How does an antibody grip a surface that mixes exposed hydrocarbon, charged lysines and open backbone? The first calls for nonpolar partners, while the others must be compensated for any water they lose. The target posing this problem is a WD40 repeat domain-containing protein from Cyanophyceae, and the binder is an antibody Fv.

Target sequence: MPCITPDGKFAVSGSYKTLKLWDLVTGKELTAFIGEAKMLSCAIAPDGVTVVAGDGSGRVHFLRLEGLRG

Starting binder: VH: EVQLVESGGGLVKPGGSLKLSCAASGFTFSKSWMSWVRQSPEKRLEWVATIRYSSDNTYYPDSVKGRFTISRDNAKNTLYLQMSSLRSDDTAIYYCTREDFNGDDPTYWGQGTILTVSS VL: DIVVTQSPKFMSTSAGDRVSITCKARQDDDYDYNWYQQKPGQSPKLLIYRADDRHTGVPDRFTGSGSGTDFTLTISSVQSEDVADYFCQQQDLIKTTFGAGTKLELK

In silico complex, binder last:
């Protein structure tokens, strides 16, 4: 379920309890958000910096990809 | 149904080159991340390359970086692995895999093609 | 560069027995852990994904469990058709590593 920024340079992926931010050019994990339940879905808002993610407990998380705008 | 059919394996001497192909059908190839995974004669599984649905991003472990190049032709629904500077420890069955990141989500594997690197 | 250790390498058991195969990571990076079954002459088939989700069509005697660094595949009552090699897979978005495998046989 990875979601990719409009410029194609970054991805957010979900794992068991984590959203991970990836630099797709280098293939490196940049940071992670650790939640409480499986991350089931994510999307990047039209602004290219807001991530919305749903987890298996029904929570919705709002995260910002700070520092990525160049 | 999803099908992945690898071809192009064979016998090659050390230092040689070979290009593998994987014909894909039954899914939207141009929207899928694709990989190659190999299995040694000792049955060890090793990831060897991944390519994003656009050809701009490719990824390799250190064991093959600089020697192997993954590529794709979305118009032909075909995945490739160009291998060079081959060594005996590259001998393996090479599987083409489709990555699917959705929840109820099988990674599909082809049947494999055999590469033997031997004098 | 092996970051995951699978054990045992070999298991000989009787039909109806409960067996467990373990996959242990060096550190907890919260990767997804998957389990595969491979029968002779076939490619690997997915059994369990994301530690404990059973893939469609997999019998319920196959159970995945674990968190952190220790993950387990359990077969609650081994059947003759379960004779196979089993592999764990540690996976993130881009990179993946497989355990060395476990050969399951019946006595």
């Amino acid at each position: 379920m990875p979601c990719i920024t409009p410029d194609g340079k970054f991805a957010v992926s979900g794992s068991y309890k984590t959203l991970k931010l990836w630099d797709l050019v280098t293939g490196k994990e940049l940071t992670a958000f650790i939640g409480e339940a499986k991350m089931l879905s994510c999307a990047i808002a039209p602004d290219g910096v807001t991530v919305v993610a749903g987890d298996g407990s029904g929570r919705v998380h709002f995260l910002r990809l700070e520092g990525l705008r160049g | 149904e999803v099908q992945l059919v690898e071809s192009g394996g064979g016998l090659v001497k050390p230092g040689g080159s070979l290009k593998l192909s994987c014909a894909a059908s039954g899914f939207t190839f141009s929207k899928s991340w694709m990989s190659w995974v190999r299995q040694s004669p000792e049955k060890r599984l090793e990831w060897v390359a991944t390519i994003r649905y656009s050809s701009d991003n490719t990824y390799y472990p250190d064991s093959v970086k600089g020697r192997f190049t993954i590529s794709r032709d979305n118009a032909k629904n075909t995945l490739y692995l160009q291998m060079s500077s081959l060594r005996s420890d590259d001998t393996a069955i090479y599987y083409c895999t489709r990555e699917d990141f959705n929840g109820d989500d099988p990674t599909y594997w082809g049947q494999g093609t055999i590469l033997t690197v031997s004098s | 560069d092996i970051v995951v250790t699978q054990s045992p390498k070999f298991m000989s058991t009787s039909a109806g027995d409960r067996v467990s195969i373990t996959c242990k990571a060096r550190q907890d990076d919260d990767y997804d852990y998957n389990w595969y079954q491979q029968k002779p002459g076939q490619s690997p088939k997915l059994l369990i994904y994301r530690a404990d989700d059973r893939h469609t069509g997999v019998p319920d005697r196959f159970t995945g469990s674990g968190s952190g660094t220790d993950f387990t595949l359990t077969i609650s009552s081994v059947q003759s058709e379960d004779v196979a090699d089993y592999f764990c897979q540690q996976q993130d978005l881009i990179k993946t590593t497989f355990g060395a495998g476990t050969k399951l046989e019946l006595k």

Binder residues are marked HC (heavy chain) or LC (light chain), and unmarked residues are the target's. Numbering is sequential along each chain. All structures and effects on binding are computational judgments of a predicted interface, not measurements.

## Mutant 1: CDR-L2 and CDR-L3

The replacements are LC R50P, D53T and L93M. In the starting design, the current lead, LC R50 grazes Y16 and K38 to L40, LC D53 forms a salt bridge with K38, and LC L93 packs against P2, S13 and W22. The predicted hold on the target loosens greatly. No reliable pose emerges, so the lost charge, constrained backbone and altered packing all remain suspects.

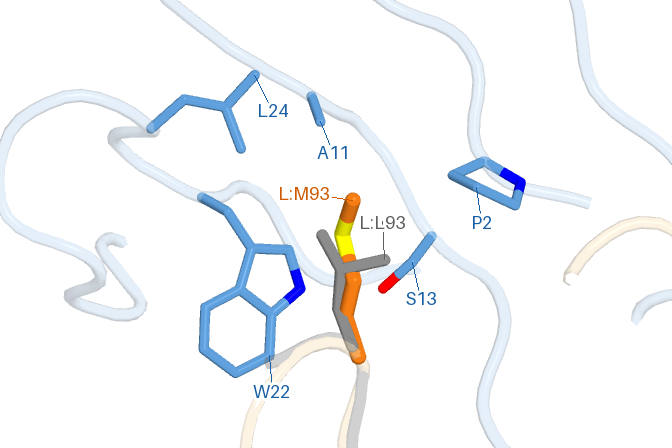
LC L93M near P2, S13 and W22, with the old side chain gray, the new one orange and target residues blue. Here and below, any dashes link polar atoms that lie close in one sampled model; the text follows the consensus of the predictions, so the two can differ.

## Mutant 2: An amide in CDR-L3

LC L93N alone replaces the leucine lying against P2, S13 and W22. The computed result is a large setback, with no dependable pose. Asparagine is close to leucine in size but polar, so this patch probably needs a nonpolar partner.

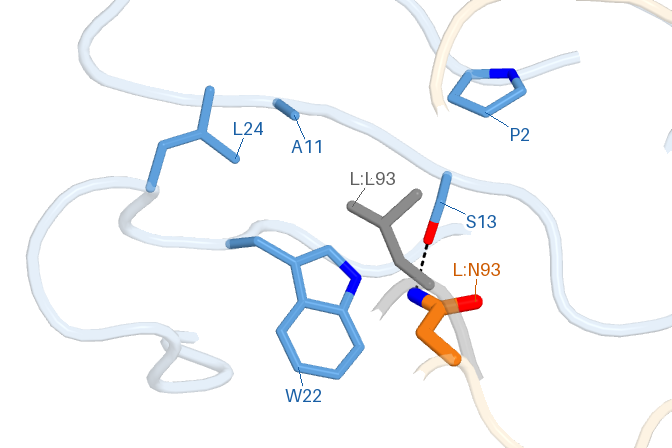
LC L93N beside P2, S13, W22 and L24.

## Mutant 3: Hydrogen-bonding side chains

HC N57A and Y59F accompany LC D30Y. Both original HC residues hydrogen-bond to the L24 backbone, while LC D30 bonds to S15, K17, T18 and K20. The combination is predicted to hurt binding, and the complex cannot be placed with confidence. Alanine and phenylalanine lack the old bonding groups, and tyrosine may crowd the aspartate's niche, but these effects are inseparable.

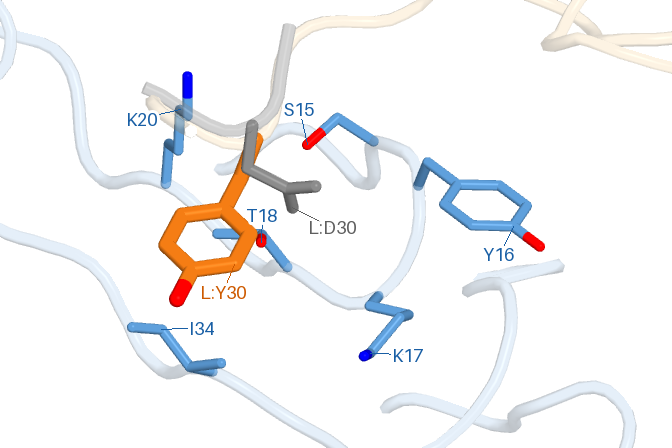
LC D30Y among S15, K17, T18 and K20.

## Mutant 4: Similar side chains

HC F101L joins LC D29E and L93M. HC F101 touches P2 and bonds to M1 backbone to backbone, LC D29 bonds through its backbone to K20, and LC L93 meets P2, S13 and W22. Modelling places the mutant below the current lead, without a trustworthy pose. Each replacement preserves chemical class, so shape may matter.

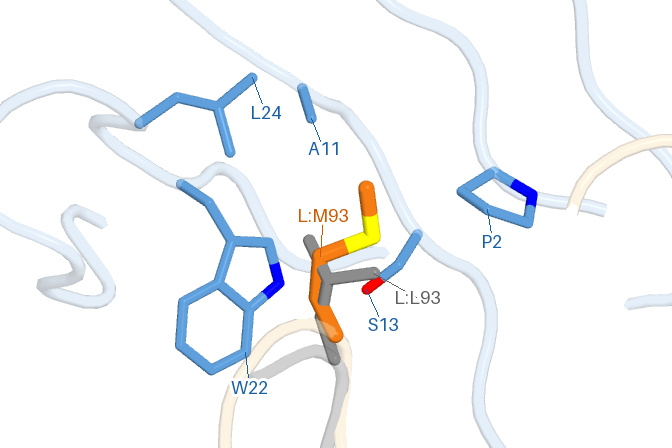
LC L93M with P2, A11, S13 and W22.

## Mutant 5: CDR-H3 and CDR-L1

The replacements are HC E99R, HC N102I and LC D30E. HC E99 has no lasting contact, HC N102 brushes M1, and LC D30 holds its polar network around S15 and T18. The predicted hold tightens, and this mutant becomes the current lead.

HC I102 now packs against G14, M39 and L40, while HC R99 makes no stable contact. LC E30 keeps bonds to S15, T18 and K20, though the network thins, and HC F101 loses its bond to M1. Burial of the isoleucine is a plausible source of the gain, but it is not tested alone.

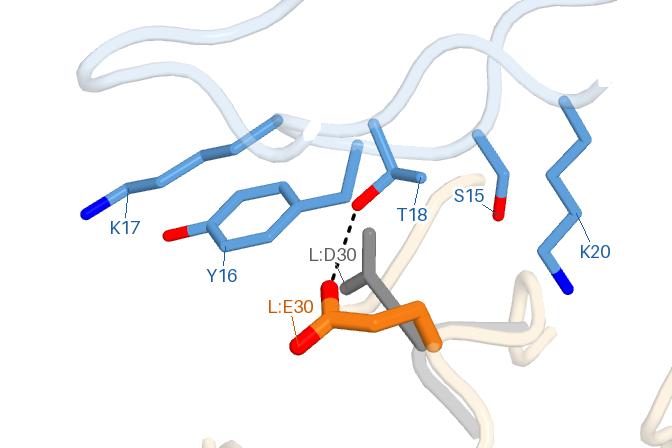
LC D30E beside S15, T18 and K20.

## Mutant 6: A ring in CDR-H2

HC R52Y replaces an arginine that lies against I4 and bonds to the G8 backbone. The change is computed to be about neutral, and the current lead stays. Tyrosine packs against I4 and L24 without the bond, which suggests that the bond is dispensable.

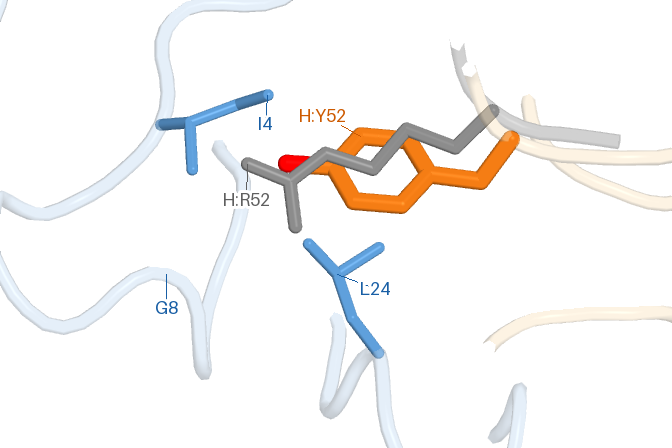
HC R52Y among I4, G8 and L24.

## Mutant 7: Moving aromatic rings

HC F101I comes with LC Y31F and L93F. HC F101 rests on M1 and P2, LC Y31 skims S15 and K20, and LC L93 contacts P2, S13 and W22. The set is predicted to hurt binding. HC I101 retains only P2, LC F31 remains peripheral, LC F93 trades S13 for A11 and L24, and HC I102 leaves G14. The reshaped side chains may seat the loops less well.

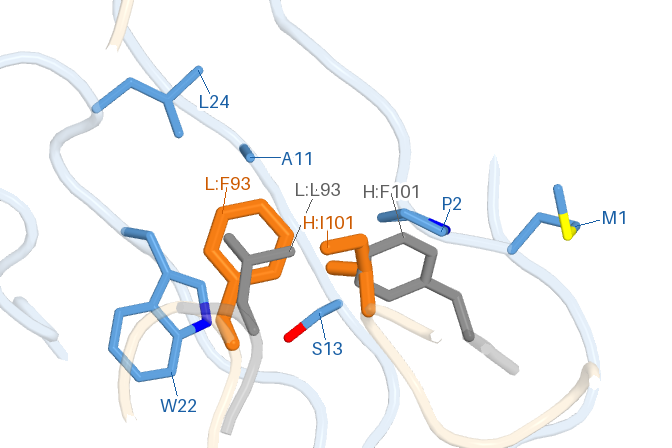
LC L93F and HC F101I with M1, P2, S13, W22 and L24.

## Mutant 8: Neighbours of L24, Y16 and W22

Here HC W33Q joins LC D32P and D92R. HC W33 packs against L24, LC D32 touches S15 and bonds to the Y16 backbone, and LC D92 lies against W22. Modelling puts the mutant far below the current lead and yields no convincing pose. Proline may distort CDR-L1, or the reversed charge may be unwelcome near K20.

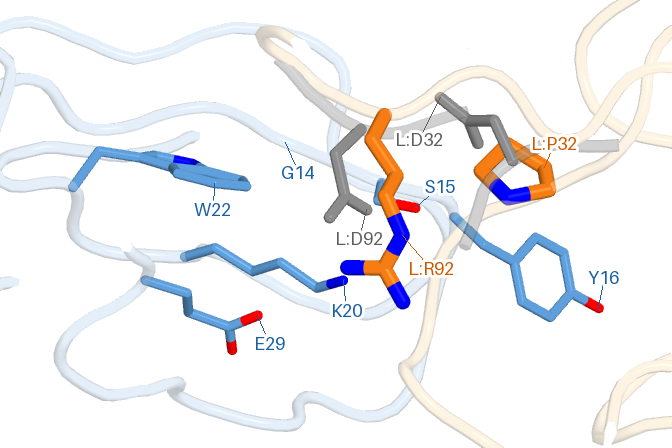
LC D32P and D92R laid onto the earlier design's pose, with S15, Y16, K20 and W22.

## Mutant 9: Proline, arginine and phenylalanine

The replacements are HC Y59P, LC Y31R and LC L93F. HC Y59 bonds to the L24 backbone and covers G27, LC Y31 lightly meets S15 and K20, and LC L93 sits against P2, S13 and W22. The modelled hold loosens sharply, leaving the pose uncertain. Losing the tyrosine's bond and bringing positive charge toward K20 could both contribute.

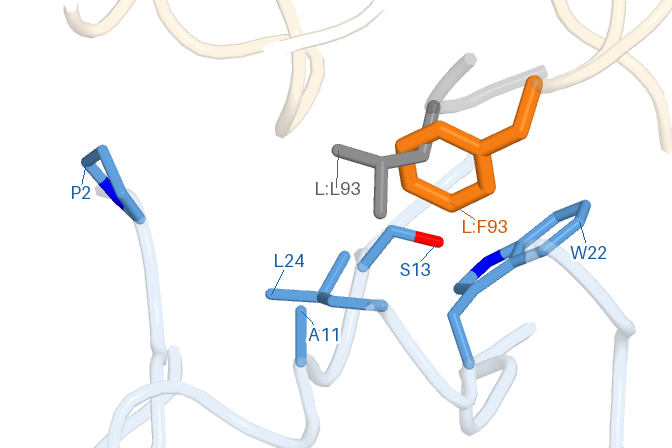
LC L93F near P2, S13, W22 and L24.

## Mutant 10: An alanine in CDR-L2

LC A51N alters a residue with no persistent target contact. The prediction is an improvement, making this the current lead. LC N51 packs against Y16, and neighbouring LC R50 gains a bond to the Y16 backbone. The larger side chain probably fills unused space and helps settle the loop.

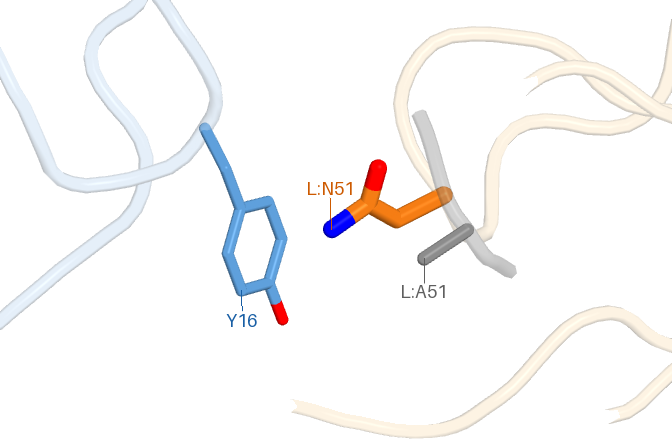
LC A51N beside Y16.

## Mutant 11: Redistributing charge

HC R52V is combined with LC Y31D and K95R. HC R52 contacts I4 and the G8 backbone, LC Y31 grazes S15, Y16 and K20, and LC K95 has no stable partner. The combination is predicted to help binding and becomes the current lead.

LC D31 forms a salt bridge with K20, LC R95 bonds to the G27 backbone, and HC V52 has no lasting contact. Turning a glancing contact into a charge pair is an attractive, though unproven, explanation.

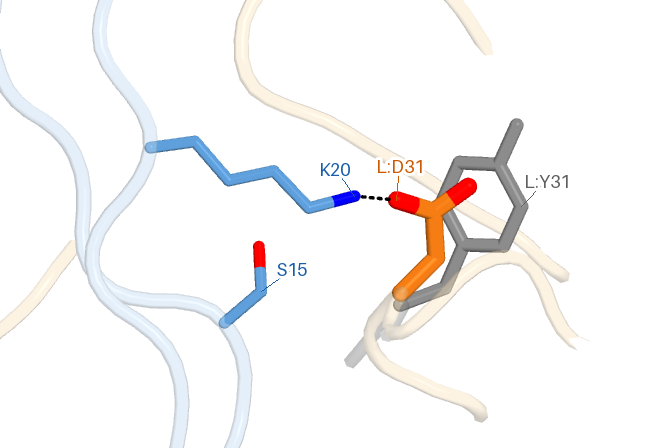
LC Y31D with S15 and K20.

## Mutant 12: Around L24

HC W33R and N57S replace a tryptophan that packs against P2 and L24 and an asparagine that touches L24 and bonds to its backbone. Modelling places the mutant above the current lead, which it succeeds.

HC R33 makes no steady contact, and HC S57 keeps only the packing. Elsewhere, HC V52 reaches L24, HC R99 bonds to the G14 backbone, HC F101 shifts from P2 to C3, and LC L93 leaves P2. Local contacts do not explain the gain, which may come from the binder reseating.

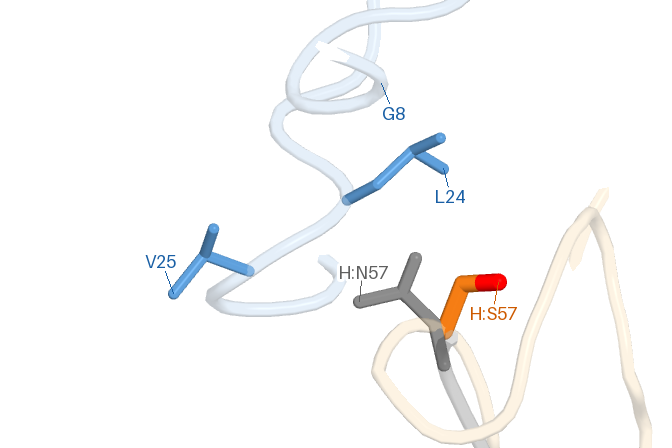
HC N57S near G8, L24 and V25.

## Mutant 13: Facing the N-terminus

HC Y53I replaces a ring lying against M1 and I4. The predicted hold is essentially unchanged, so the current lead stands. Isoleucine keeps the I4 contact, and HC D104 gains one with L40. A nonpolar side chain apparently suffices here.

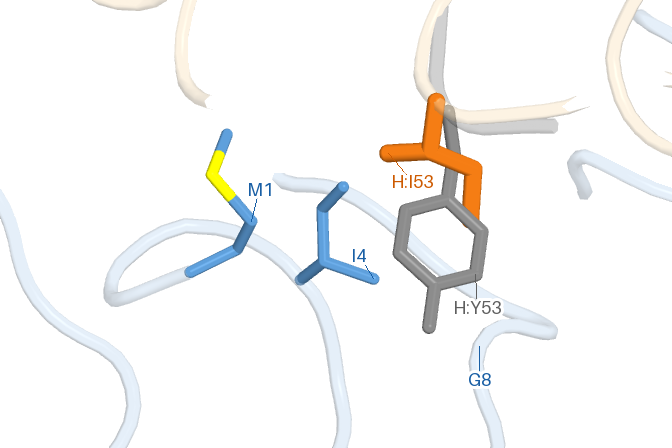
HC Y53I with M1, I4 and G8.

## Mutant 14: A return to lysine

LC R95K removes the arginine bonded to the G27 backbone. The computed change is roughly neutral, and the current lead keeps its arginine. Lysine makes no lasting contact, while HC D104 again meets L40. The bond seems to matter little, which points to the other replacements as the source of mutant 11's gain.

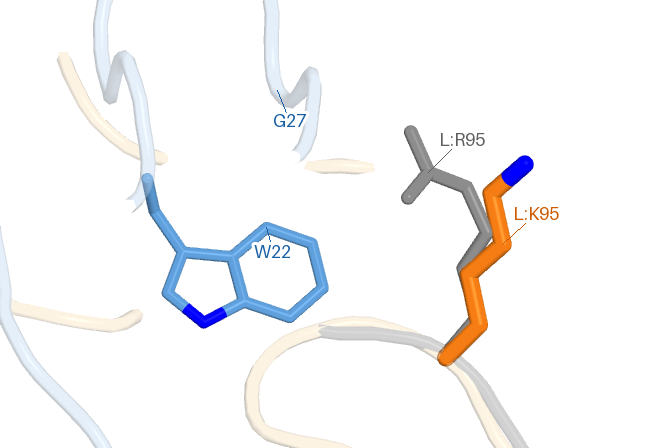
LC R95K near W22 and G27.

## Mutant 15: Changes in size

HC F101W accompanies LC D32Y and N51S. HC F101 packs against C3 and I4 and pairs its backbone with G14, LC D32 contacts S15 and the Y16 backbone, and LC N51 leans on Y16. The set is predicted to hurt binding severely.

HC W101 keeps only I4, LC S51 loses Y16, and LC Y32 spreads across S15, Y16 and K38. The bonds from HC R99 to G14 and LC E30 to K20 vanish, and LC R50 nears the like-charged K38. The bulkier rings may push the loops out of register.

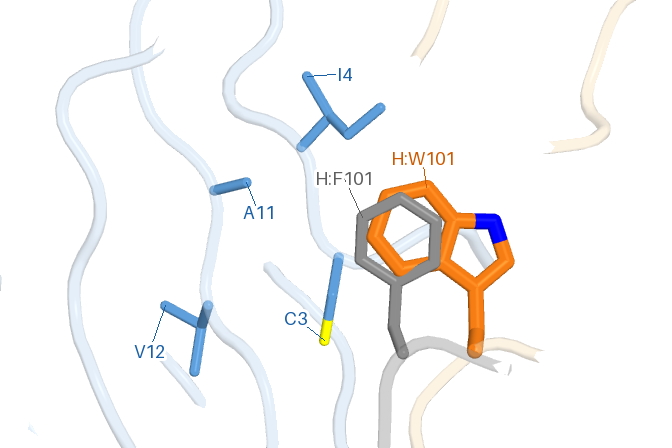
HC F101W among C3, I4, A11 and V12.

## Mutant 16: The two CDR2 loops

HC V52F joins LC R50H and D52N. HC V52 touches L24, LC R50 lies on Y16 and bonds to the backbones of Y16 and M39, and LC D52 bonds to Y16 and forms a salt bridge with K38. Modelling puts the mutant far below the current lead.

HC F52 still meets L24, but both new LC residues make only hydrogen bonds to K38, and HC R99 loses G14. Since tyrosine was tolerated at HC 52 earlier, the lost Y16 contacts and charge pair are the likelier causes.

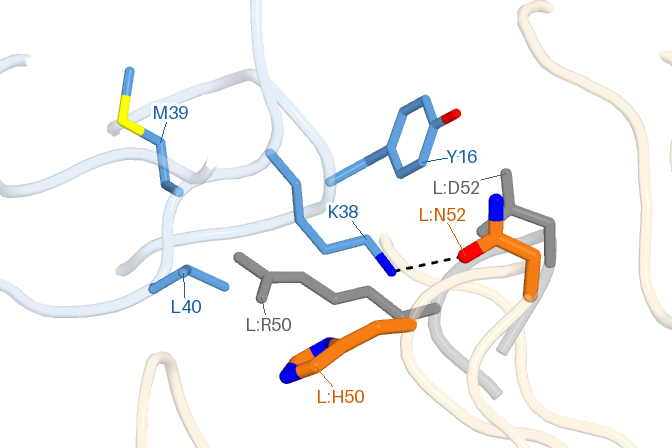
LC R50H and D52N with Y16, K38, M39 and L40.

## Mutant 17: An indole in CDR-H2

HC Y59W replaces the tyrosine that covers G27 and bonds to the L24 backbone. The predicted hold loosens. Tryptophan spreads over L24 to G27 but lacks the bond, while HC Y53 loses M1 and LC E30 loses I34. Broader packing apparently cannot substitute for a well-placed hydroxyl.

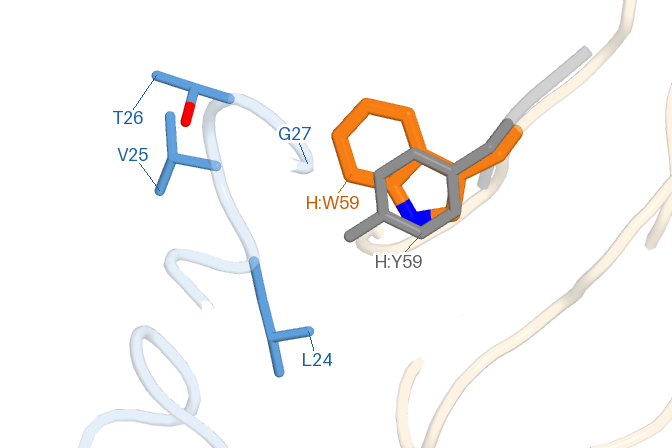
HC Y59W along L24, V25, T26 and G27.

## What the target wants

The best design overall is mutant 12, predicted to bind far better than the start and with a confidently modelled interface. It carries HC W33R, R52V, N57S, E99R and N102I, with LC D30E, Y31D, A51N and K95R.

Final binder: VH: EVQLVESGGGLVKPGGSLKLSCAASGFTFSKSRMSWVRQSPEKRLEWVATIVYSSDSTYYPDSVKGRFTISRDNAKNTLYLQMSSLRSDDTAIYYCTRRDFIGDDPTYWGQGTILTVSS VL: DIVVTQSPKFMSTSAGDRVSITCKARQDDEDDYNWYQQKPGQSPKLLIYRNDDRHTGVPDRFTGSGSGTDFTLTISSVQSEDVADYFCQQQDLIRTTFGAGTKLELK

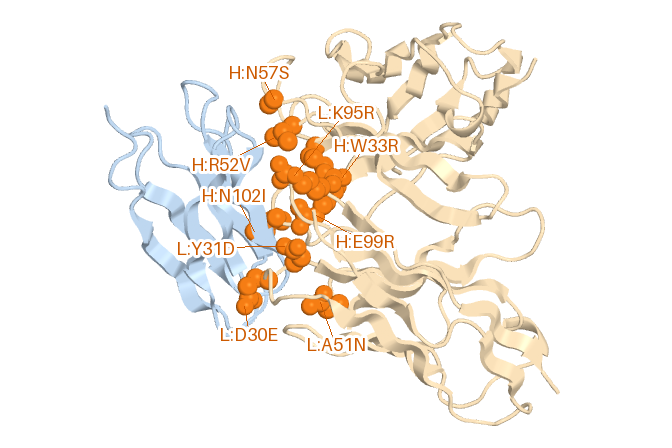
The final complex, target pale blue and binder pale orange, with side chains that differ from the start as orange spheres.

Single replacements give the firmest guidance: the predictions favor leucine at LC 93 against S13 and W22, tyrosine at HC 59 bonded to the L24 backbone, and asparagine at LC 51 against Y16. HC 52, HC 53 and LC 95 tolerate the alternatives tested singly.

Combined replacements suggest, less firmly, nonpolar side chains in CDR-H3, with HC F101 on C3 and I4 and HC I102 on G14 and M39 to C42. They also favor acids facing the lysines, LC D31 for K20 and LC D52 and D53 for K38, supported by hydrogen bonds from LC E30 to T18 and from LC D32 and R50 to Y16.

The predictions argue against a polar amide at LC 93 and tryptophan at HC 59. With less certainty, they discourage prolines at contact positions, bulkier rings in close-fitting loops, and positive charge near K20.